# Shaping a minibinder for an Arthrobacter Clp R domain-containing protein

Target sequence: MFERFAPSARETVTSAVHEAQIRGDRRIGTDHLFIGMLHDQEIVDALGVTLRHALDVDADLDSTALRAIGLNISGAASAWSTPPRMSRTAFSTGAKNVMRSALATAVASHSGTIKVHHIAVALLRLKAPDPAAALAAGLGIDATEAIAKLTRSEAA

Starting binder, 92 residues: MSAKFKKILDKLMDVLLDKWAIYLAESNSSDDDDDDDDDDDEYEEAGLSAESMMDIYMDIPAKGDIEALKKMLKKFSKTDPEIKELYEELLQ

Binder helix 1 lies across the target's hydrophobic Val13, Val17, Phe91 and Met99, with aspartates pairing with target Lys96 and Arg100. Helix 2 covers the target's N-terminal loop, around Phe2 and Arg4, and reaches its Leu103. All structures and binding effects described here are computed predictions rather than measurements. Each mutant is compared with the reference, the best design up to that point.

## The N-terminal loop and the Phe91 patch

With D55E, predicted affinity stays about level, and the reference is unchanged. Binder Asp55, in helix 2, rests against target Phe2 and hydrogen-bonds to the backbone of Glu3. The longer glutamate leans on target Arg4 instead, apparently an even trade.

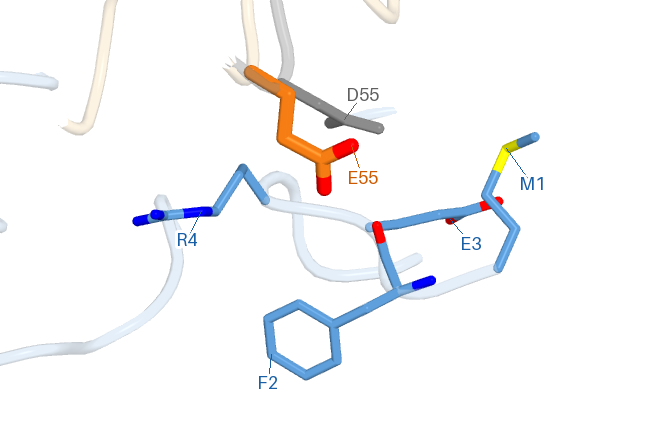
D55E beside target Met1, Phe2, Glu3 and Arg4, with the old side chain gray, the new one orange and target residues blue. The close-ups each come from a single predicted structure, whose polar contacts are dashed; a bond that most other predictions lack is treated as absent in the text.

In a word, the prediction for L17E+A21V is worse. In binder helix 1, Leu17 nestles among target Phe91, Lys96 and Met99, while Ala21 touches Phe91. The mutant cannot be placed reliably on the target. Burying a charge or crowding Phe91 could each be responsible, and the pair is dropped.

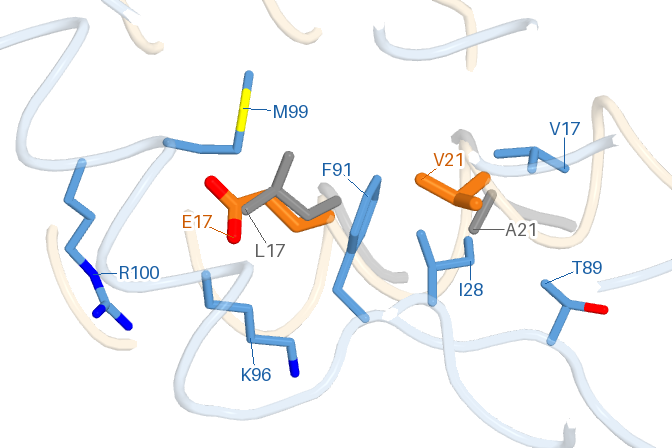
L17E+A21V laid onto the reference pose, near target Phe91, Lys96 and Met99.

Should A21V+D59N be adopted, the target is expected to be held more weakly, so the reference stands. Again the binding position is uncertain. Asparagine lacks the charge that pairs binder Asp59 with target Arg4. Valine at 21 is common to both setbacks, but is never tested alone.

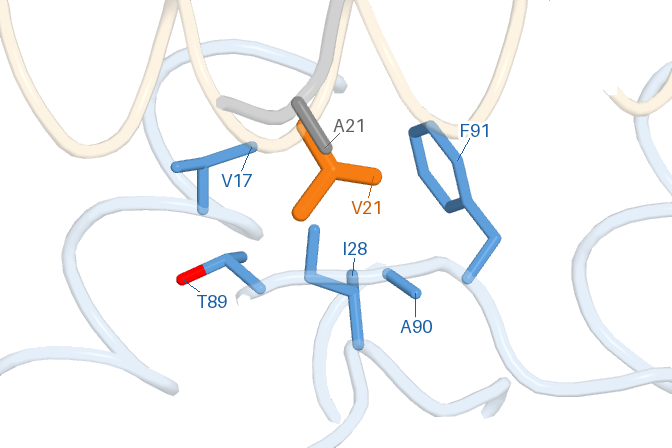
A21V laid onto the reference pose, near target Thr89, Ala90 and Phe91.

For E51Q+D55L, computed affinity barely moves, and neither replacement is kept. Binder Glu51 touches target Phe2 and forms a salt bridge with Arg10, whereas glutamine finds no lasting partner. Binder Leu55 gives up the backbone hydrogen bond but lies against target Phe2 and Arg4, which may compensate.

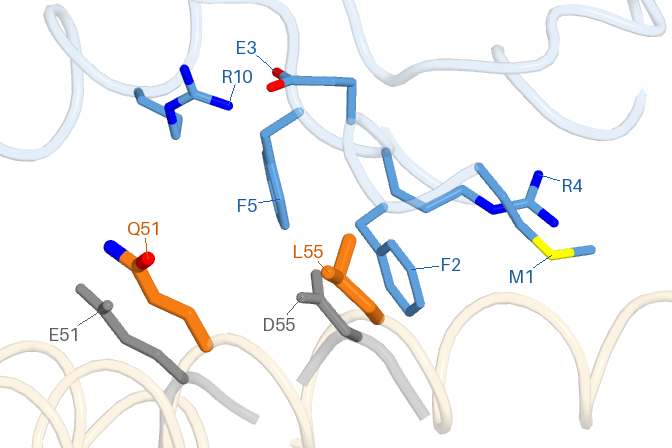
E51Q+D55L with target Phe2, Glu3, Arg4 and Arg10.

The modelled verdict on D18N+M54F is worse, and it is discarded. Binder Asp18 hydrogen-bonds to the backbone of target Phe91 and pairs with Lys96, while binder Met54 touches target Phe2. The mutant yields no dependable complex, so lost charge and added bulk both remain possible causes.

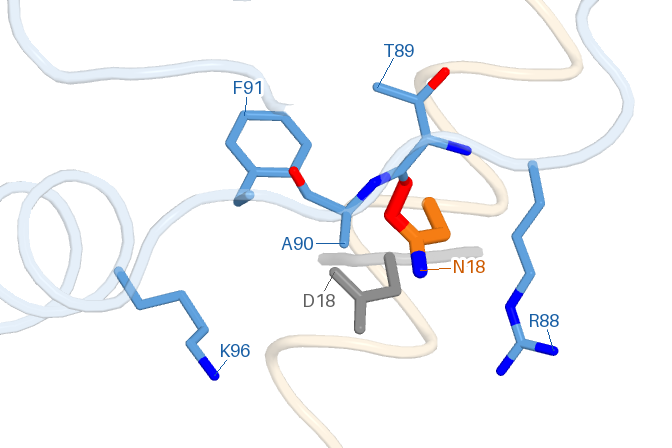
D18N near target Ala90, Phe91 and Lys96.

## The helical surfaces at Gln21 and Leu103

A binder carrying S29N is predicted to hold the target about equally well, leaving the reference in place. Ser29, late in binder helix 1, only grazes target Gln21. Asparagine reaches far enough to hydrogen-bond with it, but such peripheral bonds compete with water and often bring little.

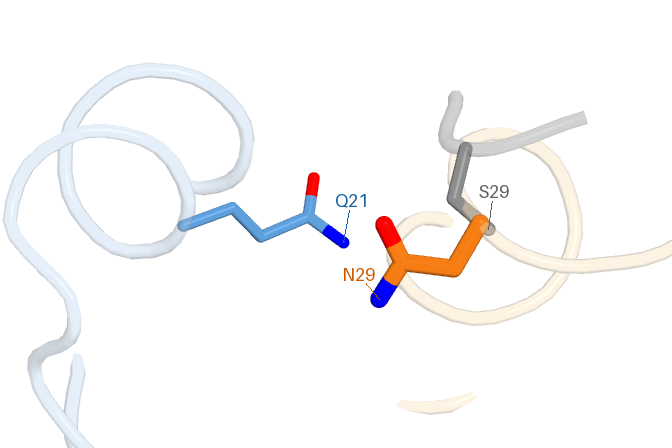
S29N beside target Gln21.

With P61Y, predicted affinity rises sharply, and this mutant becomes the reference. Pro61 in binder helix 2 scarcely reaches target Leu103, whereas tyrosine lies across both Leu103 and Val107. The ring probably buries hydrophobic surface that proline leaves open, and removing a proline may also steady the helix.

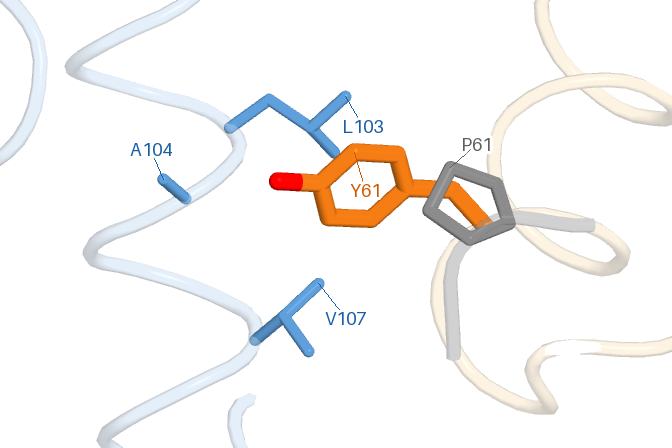
P61Y with target Leu103, Ala104 and Val107.

The prediction for M13F+S52A comes out better, and both replacements are carried forward. In the reference, binder Met13 meets target Met99 and Arg100; phenylalanine keeps these and adds Leu103. Farther along helix 1, Asp18 and Ile22 gain contacts with the target loop from Arg88 to Ala90. Binder position 52 has no persistent contact either way, although alanine favors helices, so the credit cannot be divided.

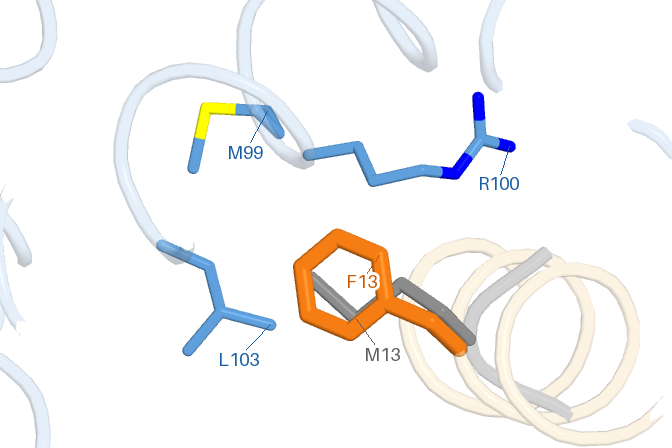
M13F with target Met99, Arg100 and Leu103.

## The rim and center of the interface

If D10Q+E51W is introduced, the modelled grip remains much the same, and the pair is set aside. Binder position 10 still rests on target Arg100, and position 51 on target Phe2, so the large indole finds no additional partner. Binder Met58 picks up target Val107, Gly112 and Thr113 without evident net benefit.

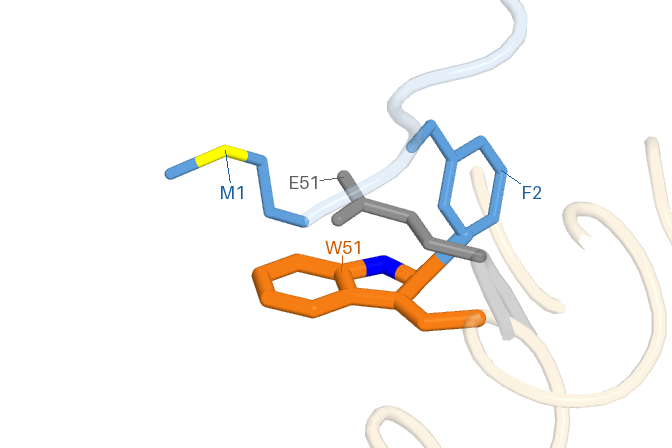
E51W beside target Met1 and Phe2.

For L17A, computed affinity falls, so leucine stays. Alanine still touches target Phe91 but cannot reach Lys96 or Met99, and neighboring binder Asp18 loses its hydrogen bonds to the target backbone at Ala90 and Phe91. New contacts with target Thr89 do not make up the difference. Leucine seems both to fill this patch and to position its neighbor, consistent with the earlier glutamate mutant.

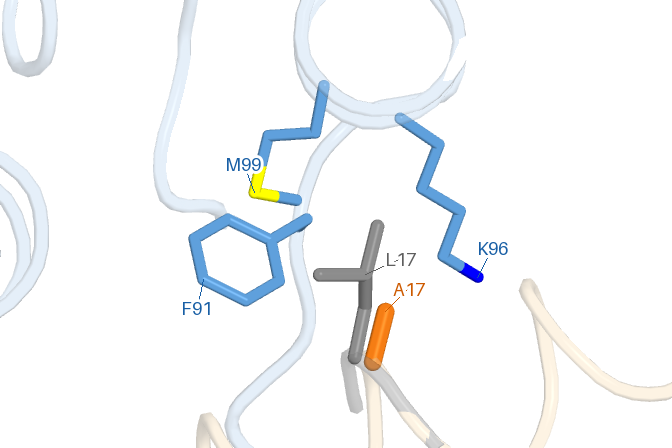
L17A with target Phe91, Lys96 and Met99.

## The loops facing helix 2

Better is the computed verdict on K19N+M58Y, which becomes the reference. Binder Met58 sits among target Arg4, Leu103 and Ile114. Tyrosine retains these, extends to Val107, Gly112 and Thr113, and hydrogen-bonds to the Gly112 backbone. A ring with a polar tip suits a hydrophobic recess edged by loop backbone. It is the likelier contributor, since binder position 19 stays off the target, but it is not tested alone.

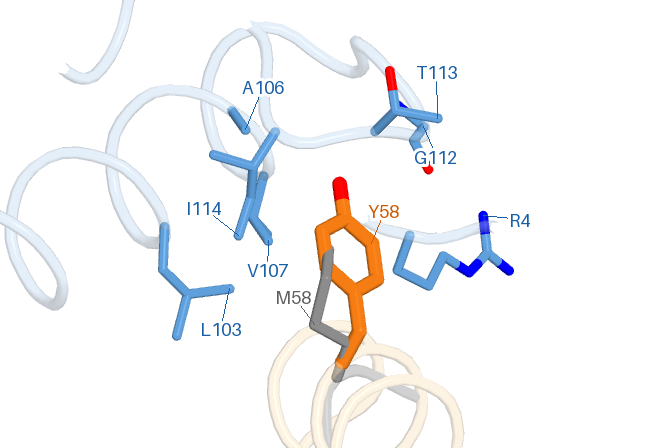
M58Y with target Arg4, Leu103, Val107, Gly112 and Ile114.

With S29L+D55L, the target is expected to be held far more weakly, and the pair is rejected. Binder Leu29, like serine, merely brushes target Gln21. In this reference, binder Asp55 hydrogen-bonds to the backbone of both target Glu3 and Arg4; leucine preserves the packing but cannot form those bonds. D55E and E51Q+D55L are tolerated in the starting design, so the aspartate may matter more in its present surroundings, or Leu29 may carry a cost that the contacts do not reveal.

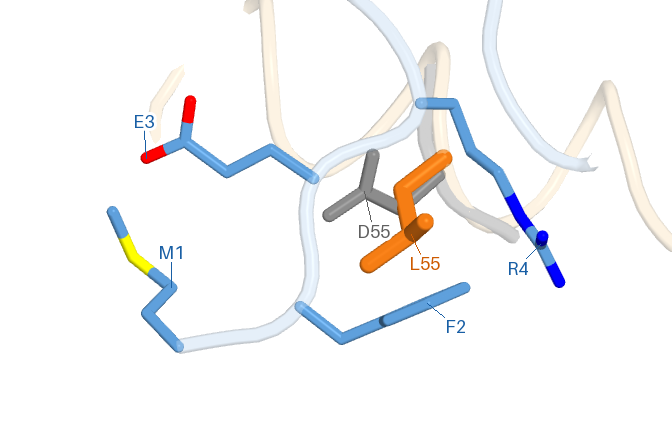
D55L beside target Phe2, Glu3 and Arg4.

For M54L+E82D, predicted affinity rises, and both replacements join the reference. Binder Met54 now touches only target Phe5, while the branched leucine engages Phe2 as well. In binder helix 4, Glu82 has no stable partner, but aspartate forms a salt bridge with target Arg88. Either change, or both, could account for the gain.

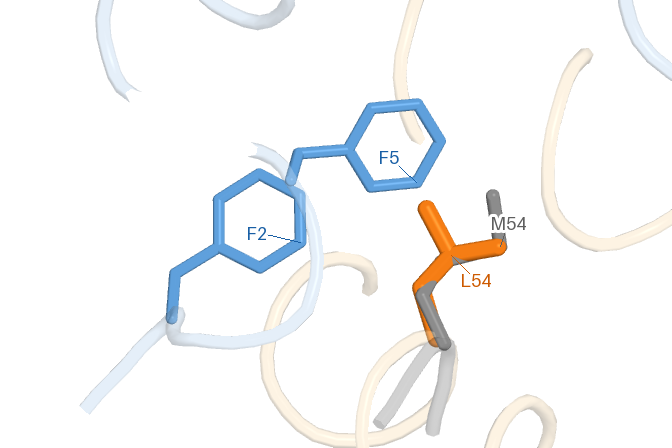
M54L with target Phe2 and Phe5.

## The outer edges of helices 1 and 2

S29E is, in a word, neutral in the prediction, and is not retained. The binder's glutamate skims target Gln21, as serine does, and also Arg85, without forming a salt bridge.

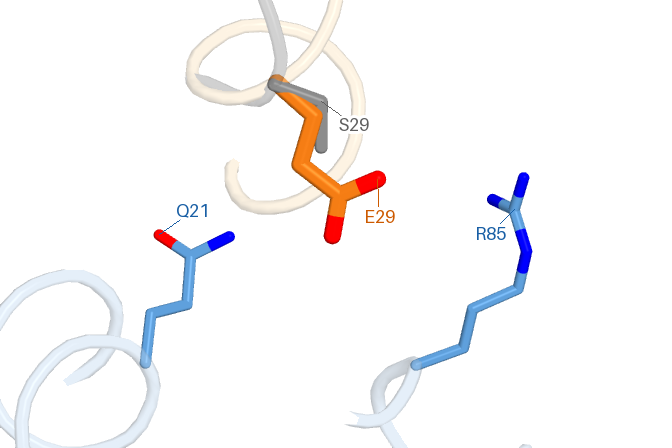
S29E near target Gln21 and Arg85.

Adopting E51Y+A62E would leave modelled binding about as tight, so the reference holds. Binder position 51 shifts from target Phe2 to Arg10, and position 62 stays against target Val107. Binder Trp20 and Leu54 also lose touch with Phe2; the contacts do not explain why this costs so little.

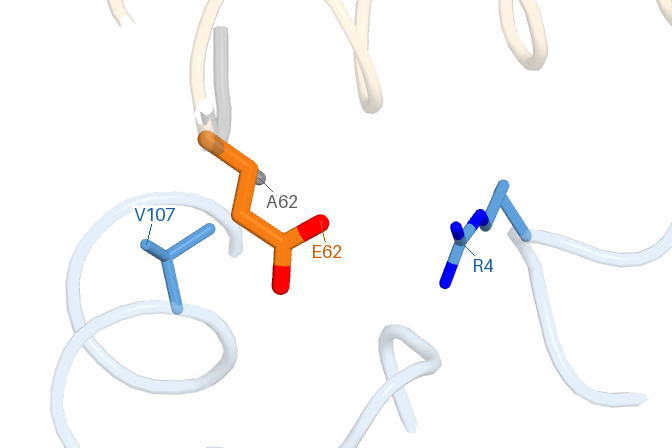
A62E near target Arg4 and Val107.

With I22D+N28L, computed affinity stays roughly level, and the pair is left out. Binder position 22 keeps its contact with target Arg88 and gains a hydrogen bond to the Thr89 backbone. Binder position 28 trades a hydrogen bond to target Gln21 for packing against Val17, His18 and Gln21. Nearby, binder Glu26 pairs with target Arg85, but binder Asp18 loses its bond to target Ala90, so gains and losses may cancel.

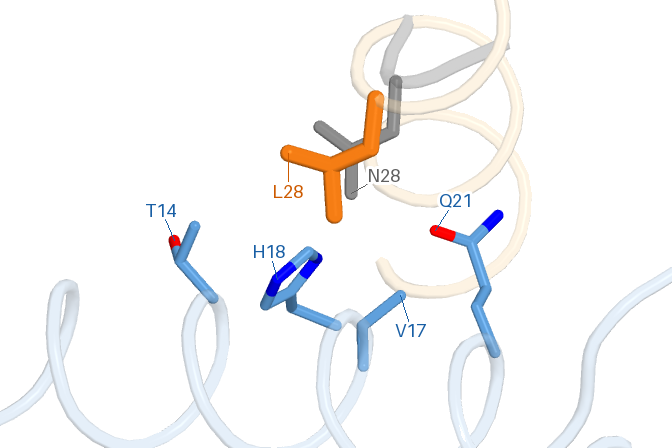
N28L with target Val17, His18 and Gln21.

The prediction for D59S+Y61H is worse, and neither replacement is kept. Serine removes the binder's salt bridge to target Arg4. Histidine, smaller and more polar than tyrosine, keeps target Leu103 and Val107 but loses Ala104. Binder Leu24 and Leu54 also part from target Val13 and Phe5, respectively. Either replacement could be responsible.

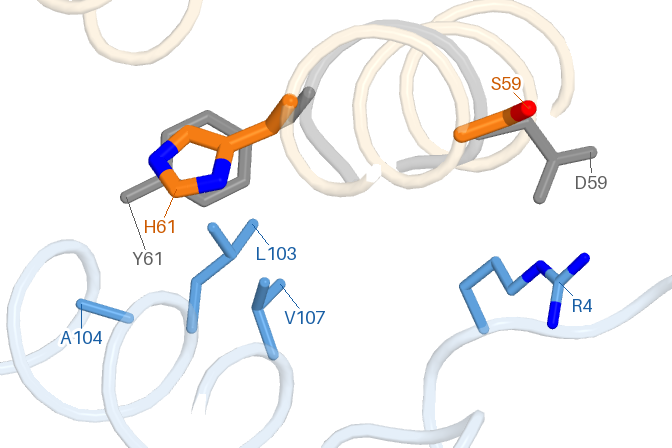
D59S+Y61H with target Arg4, Leu103, Ala104 and Val107.

## The interface as a whole

The best design carries M13F+K19N+S52A+M54L+M58Y+P61Y+E82D. It is predicted to bind far better than the start, through a confidently modelled interface.

Final sequence: MSAKFKKILDKLFDVLLDNWAIYLAESNSSDDDDDDDDDDDEYEEAGLSAEAMLDIYYDIYAKGDIEALKKMLKKFSKTDPDIKELYEELLQ

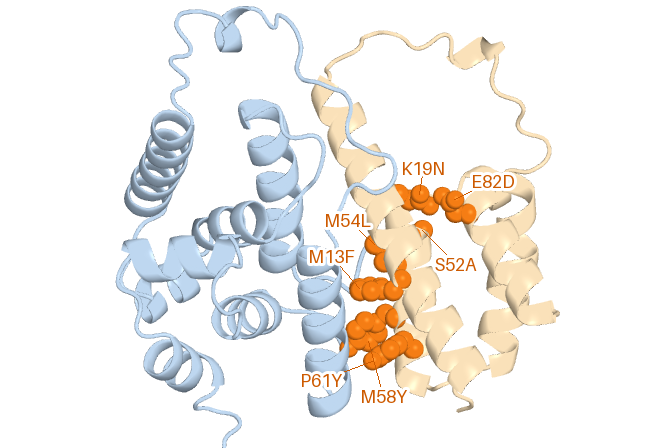
The final complex, with the target pale blue, the binder pale orange and side chains that differ from the start as orange spheres.

The predictions favor aromatic coverage of the target surface around Leu103 and Val107. The clearest case is binder Tyr61, supported by Phe13 and by Tyr58, which also bonds to the target's Gly112 loop. They favor leucine at binder position 17 against target Phe91 and Met99, and probably at 54 against target Phe2 and Phe5. Binder Trp20 and Leu24 complete the hydrophobic face, though neither is varied.

Around this face, the favored design places binder Asp14, Asp18, Asp59 and Asp82 opposite target Arg100, Lys96, Arg4 and Arg88, respectively, while Asp18 and Asp55 grip target loop backbone. The predictions argue against shrinking binder Leu17 or restoring proline at 61. On the less certain evidence of paired replacements, they also discourage charge at 17, extra bulk at 21 or 54, histidine at 61, and removal of the aspartates at 18, 55 and 59. The replacements tried at binder positions 10, 22, 28, 29, 51 and 62 offer no predicted gain.